# Mutating a nanobody against a hemerythrin-like protein

The starting design was a nanobody set against the helices of a hemerythrin-like domain-containing protein from Rhodospirillales. Structures and binding effects here are all a model's plausible estimates, with nothing measured.

Target: MEWDAAYAIGQSAVDGDHQRLFQLFNQFNAAIAAGETRESANRFLRELADYSAYHFRREEGLMHAIGYPDYAKHKKMHDTFADFVRRQSDSEERDLEEVQFLQSYVEMWLCGHILVMDKWFGEWLDGRAGKSGAAEPIS

Starting nanobody: EVQLVESGGGLVQPGGSLRLSCVGSGRTSGYPVMGWYRQAPGQEPEFLARIIAFDVPDYADSVKGRFTISRDLAKSTVYLQMDYLKPEDTAVYYCNAKDYLGKDEAWGQGTQVTVSS

A model of the two together, with the target as the first chain:
Amino acid sequence: MEWDAAYAIGQSAVDGDHQRLFQLFNQFNAAIAAGETRESANRFLRELADYSAYHFRREEGLMHAIGYPDYAKHKKMHDTFADFVRRQSDSEERDLEEVQFLQSYVEMWLCGHILVMDKWFGEWLDGRAGKSGAAEPIS
Amino acid sequence: EVQLVESGGGLVQPGGSLRLSCVGSGRTSGYPVMGWYRQAPGQEPEFLARIIAFDVPDYADSVKGRFTISRDLAKSTVYLQMDYLKPEDTAVYYCNAKDYLGKDEAWGQGTQVTVSS
């Protein structure tokens, strides 16, 4: 996944976190393409668990502090992902199909998290001057 | 470059249940928003449900509590479980997938659901 400036939400610390998550995923994909399947998956899961937990604390703290209306929905997405990563980290052996599933799962989650849910948050922030914070319907 | 095929429609009695399936071909992991709409003849399409990634469902008020959306990445499939069906649920049901910008959309051909009184 190539990072694009259009993916930014306008919060530099959060945007930096998102770029790092893309970088971790791209490094994992490159290692798999080079044939480093099992060790690359275990390293990726450790790095992903650590960095996503750090990133989630930042986002959740910000959302809570400023009263983001969709905080609960967003936290549920974070918690589901954290549970997935924990369960994957309990497995020490994976075949190629399981590694490919991991790649697809993380891609889907990054797209949904960064490119949909966090973009909605960024749009809310842009309109946060009081009563203009309601999101426009996506059409 | 995603193609969607719905199935599972049919004739059902009021109070009955159906499970619709939407099988995607191509790279469905690049389409974080998938959902279901329905259209009765002469009516505007009605949003029913969408799922963001695997785990963030969103429902129209008209179906909340009766319909459940889910997604299975391994099978490239989105499901709509429909319970307590009513005659007013009679429509063609369409699966939809949107890319992250909402610019590329894929639609299935639709599946007919008929709830006979």

Numbering runs sequentially along each chain, without an antibody scheme. In CDR1, Arg27 formed a salt bridge and Ser29 a hydrogen bond with the target's Glu107, while Pro32 rested on Cys111 and Val116. CDR2's Ile52, Phe54 and Val56 covered a largely hydrophobic surface including target Met77, Met108, Met117 and Trp120. Framework residues Arg71, Leu73 and Ala74 lay along the target stretch from Phe101 to Met108, and CDR3's Tyr100 met target Tyr7 and Leu115.

## Step 1: Ser29→Met

With Ser29→Met in CDR1, the nanobody was predicted to bind more weakly. Serine had hydrogen-bonded to target Glu107, which methionine's side chain cannot do. The variant could not be placed reliably, leaving its contacts unknown.

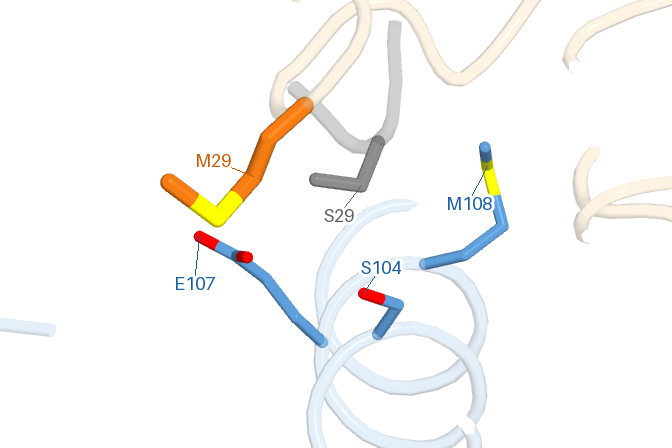
Ser29→Met laid onto the earlier pose, with the old side chain gray, the new one orange, and target Ser104, Glu107 and Met108 blue. Only one of the repeated predictions is pictured each time, with dashes for its possible hydrogen bonds; the discussion ignores those that don't recur across predictions.

## Step 2: Asp55→Ser

Asp55→Ser in CDR2 left predicted binding about the same. Aspartate had only grazed target Met77 and Thr80, and serine still brushed Met77, so there seemed little to lose in this pose. Asp55 stayed.

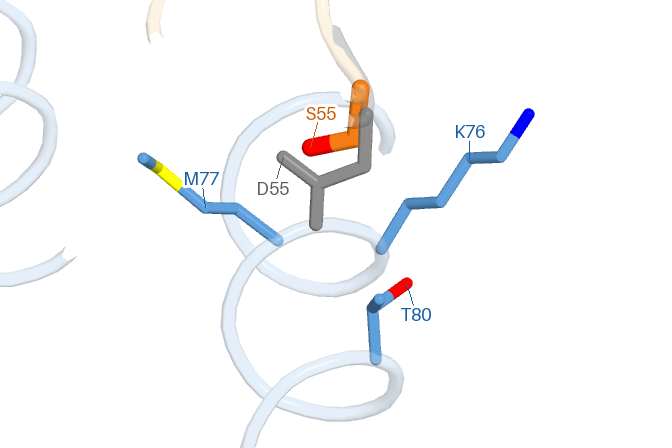
Asp55→Ser beside target Lys76, Met77 and Thr80.

## Step 3: Tyr100→Gln

Predicted binding also hardly moved with Tyr100→Gln in CDR3. Glutamine kept the packing against target Tyr7 and Leu115 and added a hydrogen bond to Tyr7. The aromatic ring looked dispensable, but the mutation was not kept.

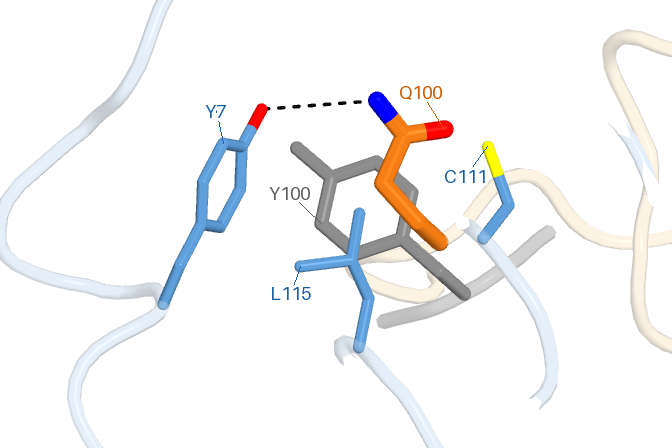
Tyr100→Gln with target Tyr7, Cys111 and Leu115.

## Step 4: Pro57→Glu

Pro57→Glu in CDR2 was predicted to bind more tightly and became the working design. Proline had made no lasting contact, and glutamate only skimmed target Lys73. However, neighboring Asp58 gained a salt bridge to that lysine, and Pro32 reached target Gly112, although Ala74 left target Phe101. Removing proline may have freed the loop to settle, with the added negative charge suiting the lysine.

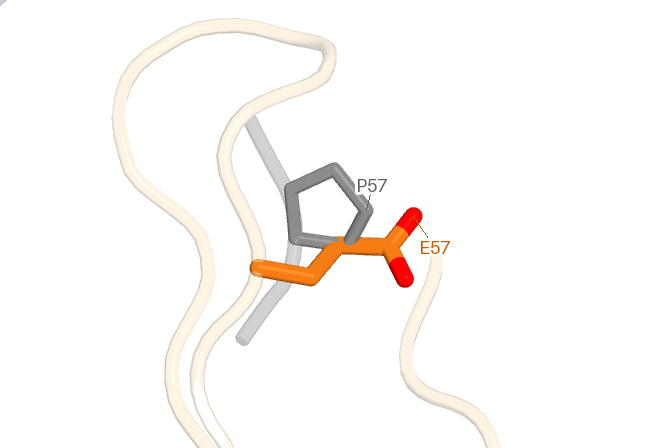
Pro57→Glu, with no target residue near enough to draw.

## Step 5: Ser29→Asp

Ser29→Asp was predicted to bind far more weakly. Serine had fitted against target Ser104 while bonding to Glu107. No dependable pose emerged for aspartate, but repulsion between its carboxylate and the glutamate's is a likely cause.

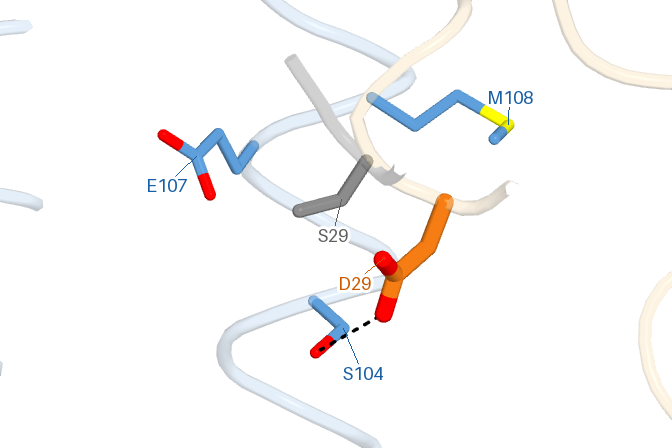
Ser29→Asp near target Ser104, Glu107 and Met108.

## Step 6: Arg27→Gly

The nanobody carrying Arg27→Gly was expected to bind more weakly. The salt bridge to target Glu107 vanished, Ser29 lost its hold on Ser104 and Glu107, and Pro32 left Gly112. Arginine appeared to anchor CDR1, which a flexible glycine may have loosened further.

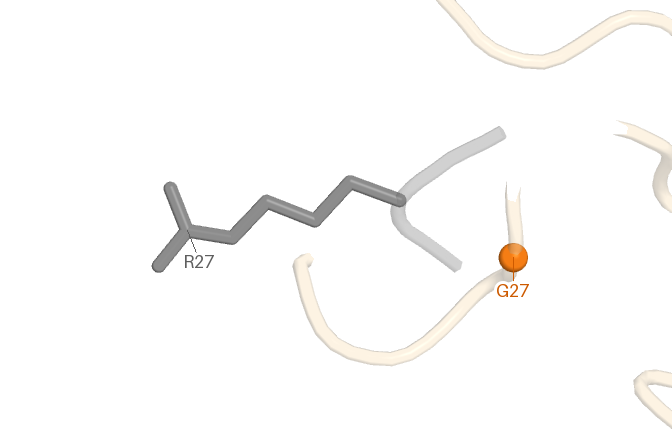
Arg27→Gly, with the old binder laid onto the new pose and no target residue within drawing range.

## Step 7: Ser29→Gln/Pro32→Ile

Together, Ser29→Gln/Pro32→Ile weakened predicted binding. Glutamine lost the hydrogen bond to target Glu107 and hardly reached Ser104. Isoleucine lay on target Met108 and Cys111, where proline had covered Cys111 and Gly112. Framework Leu73 also came away from target Phe101 and Tyr105. Neither mutation can be blamed separately.

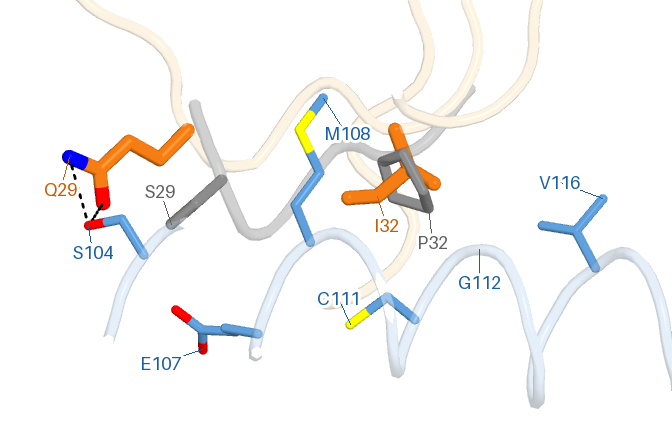
Ser29→Gln/Pro32→Ile among target Ser104, Glu107, Met108, Cys111 and Gly112.

## Step 8: Pro32→Phe

Pro32→Phe gave a design predicted to bind much more weakly. Proline had nestled against target Cys111 and Gly112, where the helix lets a compact residue come close. Phenylalanine may be too bulky there, though the variant's pose was too uncertain to tell.

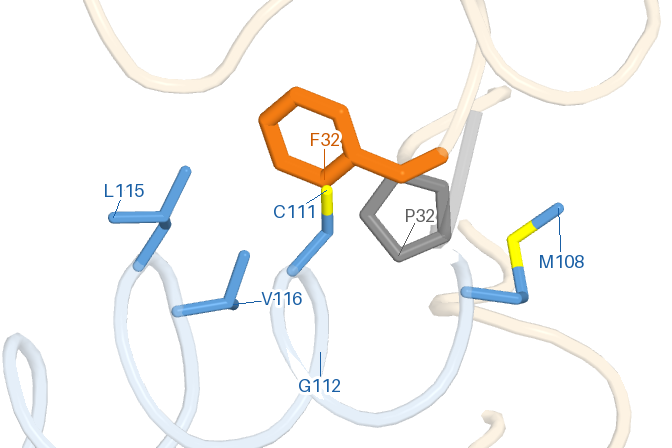
Pro32→Phe facing target Met108, Cys111, Gly112 and Val116.

## Step 9: Val56→Ile

With Val56→Ile in CDR2, the nanobody was predicted to bind more tightly, and this became the working design. Valine had touched target Met77 and Met117. Isoleucine kept both and reached Lys73 and Lys76, whose long hydrocarbon stems can pack against a nonpolar group. Phe54 also gained target Trp109. The extra carbon probably filled spare room.

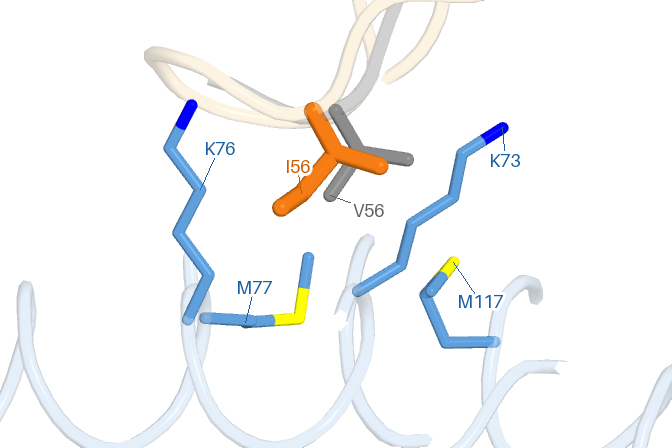
Val56→Ile among target Lys73, Lys76, Met77 and Met117.

## Step 10: Thr28→Val

Thr28→Val in CDR1 was predicted to bind more weakly. Both residues made only glancing contact with target Met108. Ser29 gained packing on target Glu107 while Pro32 lost Gly112, shifts that do not clearly explain the result.

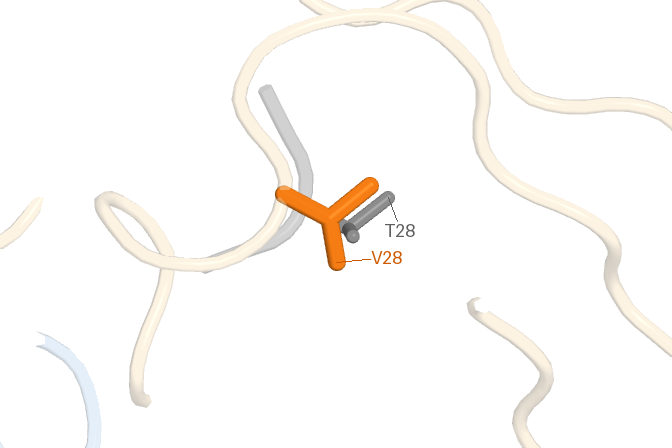
Thr28→Val, with no target residue close enough to show.

## Step 11: Arg50→Leu

Predicted binding weakened with Arg50→Leu in CDR2. Arginine had just brushed target Trp120, and leucine made no consistent contact. Although Ser29 gained packing on target Glu107, Phe54 left Trp109 and Asp58 lost its salt bridge to Lys73. Arg50 may help hold CDR2 in position.

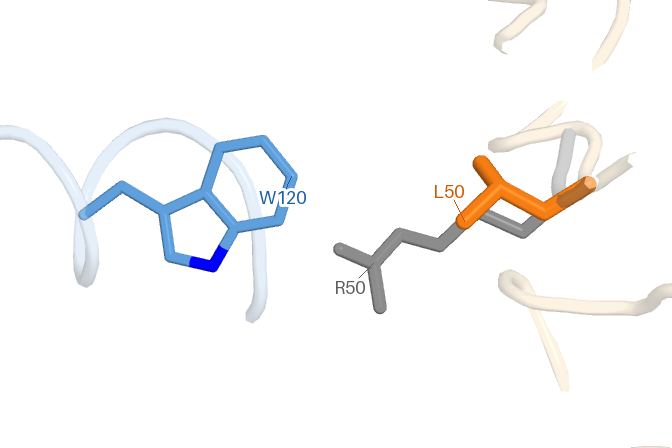
Arg50→Leu beside target Trp120.

## Step 12: Tyr100→Val/Leu101→Arg

The CDR3 pair Tyr100→Val/Leu101→Arg was predicted to bind more tightly and was carried into the working design. Valine kept tyrosine's contact with target Leu115 and added Val116. Arginine retained leucine's packing on target Tyr7, reached Leu115 and formed a salt bridge with Glu107. Ser29 also gained packing on Glu107 and a backbone-to-backbone hydrogen bond with target Met108. Arginine's nonpolar stem and charged tip suit this mixed surface, but the credit belongs to the pair.

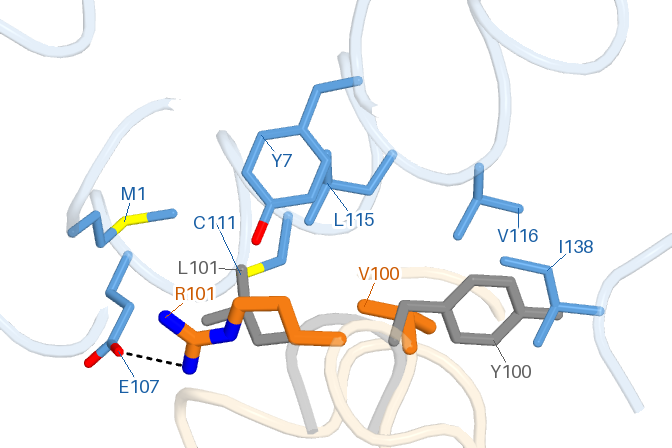
Tyr100→Val/Leu101→Arg with target Tyr7, Glu107, Leu115 and Val116.

## Step 13: Ser29→Tyr/Gly30→Arg

The design with Ser29→Tyr/Gly30→Arg was expected to bind more weakly. Tyrosine leaned on target Ser104 and Met108 but lost serine's hydrogen bonds. Arginine found no stable partner, whereas glycine had grazed target Glu107. CDR2 gained contacts with target Lys73 and Trp120, but Pro32 left Gly112, and Leu73 left Phe101 and Ser104. The larger pair may have pushed this side of the nanobody outward.

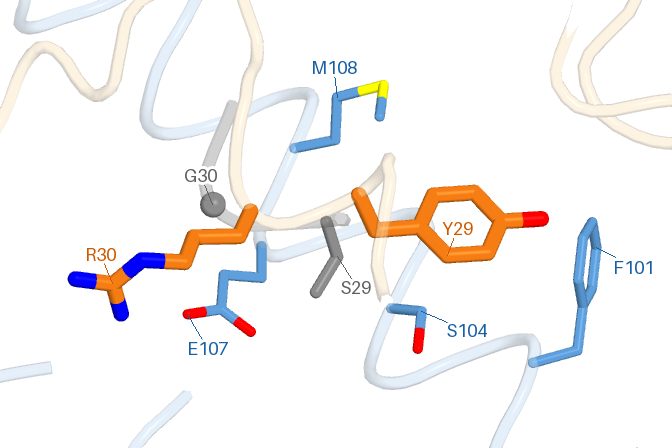
Ser29→Tyr/Gly30→Arg near target Phe101, Ser104, Glu107 and Met108.

## Step 14: Glu105→Phe

Glu105→Phe in CDR3 was predicted to bind far more weakly. Neither side chain held a contact with the target. Val100 gained target Cys111, but Arg101 lost Glu107 and Leu115, and Ser29 lost its backbone bond to Met108. The effect was presumably indirect, perhaps through the shape of CDR3.

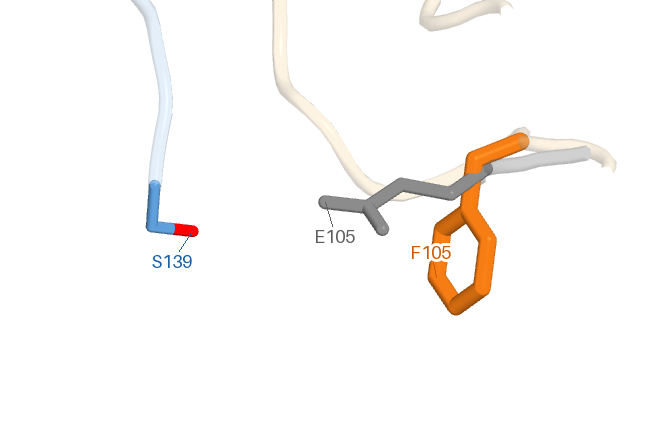
Glu105→Phe near target Ser139.

## Step 15: Asp55→Tyr

Predicted binding fell sharply with Asp55→Tyr. By now, aspartate packed against target Lys76 and Thr80, hydrogen-bonding to the lysine through its backbone and also to the threonine. Tyrosine instead lay on target Met77 and Trp109 and bonded to the backbone of Trp109 and His113. The pose shifted, costing Ser29 its packing on Glu107 and its bond to Met108, and Val33 its contact with Val116. Since serine had been tolerated earlier, bulk was the likelier problem than lost charge.

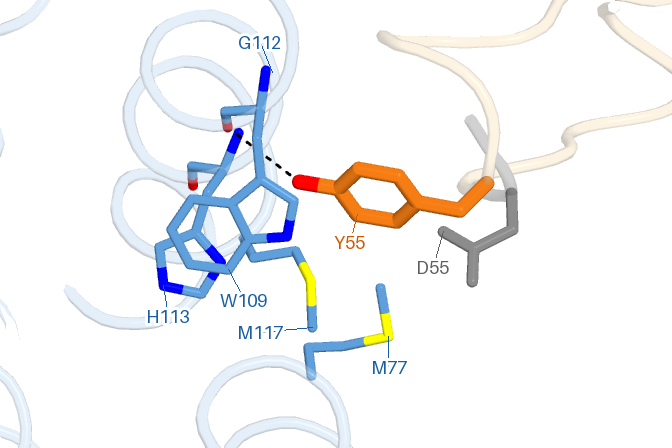
Asp55→Tyr, with the old binder laid onto the new pose, near target Met77, Trp109 and His113.

## Step 16: Ile56→Leu

With Ile56→Leu, the nanobody was predicted to bind more weakly. Leucine kept target Lys73 and Met117 but lost Lys76 and Met77. Asp58's salt bridge to Lys73 and Leu73's contact with target Met108 also disappeared. The two side chains are isomers, so isoleucine's branch near the backbone probably fitted better.

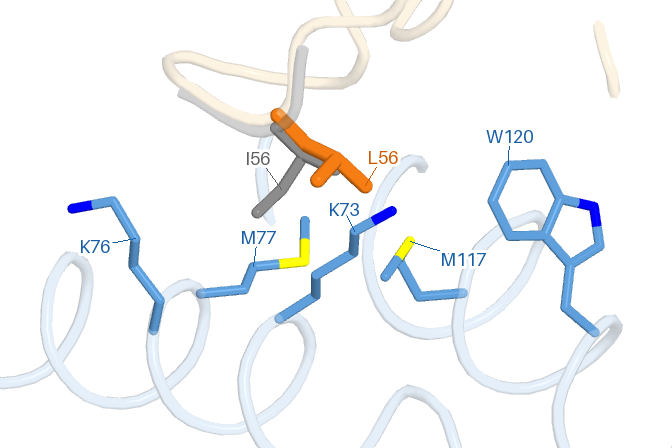
Ile56→Leu among target Lys73, Lys76, Met77 and Met117.

## The final design

The best design came from step 12 and carried Val56→Ile/Pro57→Glu/Tyr100→Val/Leu101→Arg. It was predicted to bind far more tightly than the start, with moderate confidence in the modelled interface.

Final nanobody: EVQLVESGGGLVQPGGSLRLSCVGSGRTSGYPVMGWYRQAPGQEPEFLARIIAFDIEDYADSVKGRFTISRDLAKSTVYLQMDYLKPEDTAVYYCNAKDVRGKDEAWGQGTQVTVSS

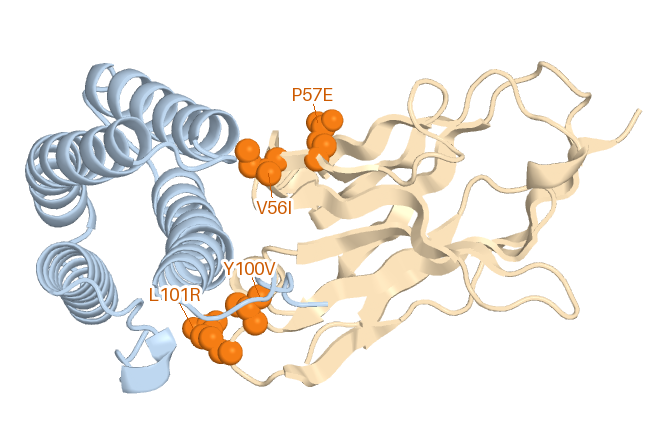
The final complex, with the target pale blue, the nanobody pale orange and the mutated side chains as orange spheres.

## What this target wants

Around target Glu107, the predictions favor positive charge and a small hydrogen-bond donor: the nanobody's Arg27 and Ser29, plus Arg101 as tested alongside Val100. They favor compact Pro32 against target Cys111 and Gly112, and accommodate nonpolar Val100 on Leu115 and Val116.

In CDR2, they favor isoleucine at position 56, between the target's methionines and lysines, with glutamate replacing proline at 57 and Asp58 paired with target Lys73. The nanobody's Ile52, Phe54 and framework Leu73 supplied hydrophobic packing throughout, though they were never varied.

The predictions argue against acidic or larger side chains at binder position 29 and aromatic bulk at 32 or 55. They also discourage hydrophobic swaps at Thr28, Arg50 and Glu105, which had little or no contact with the target but may support the loops that do.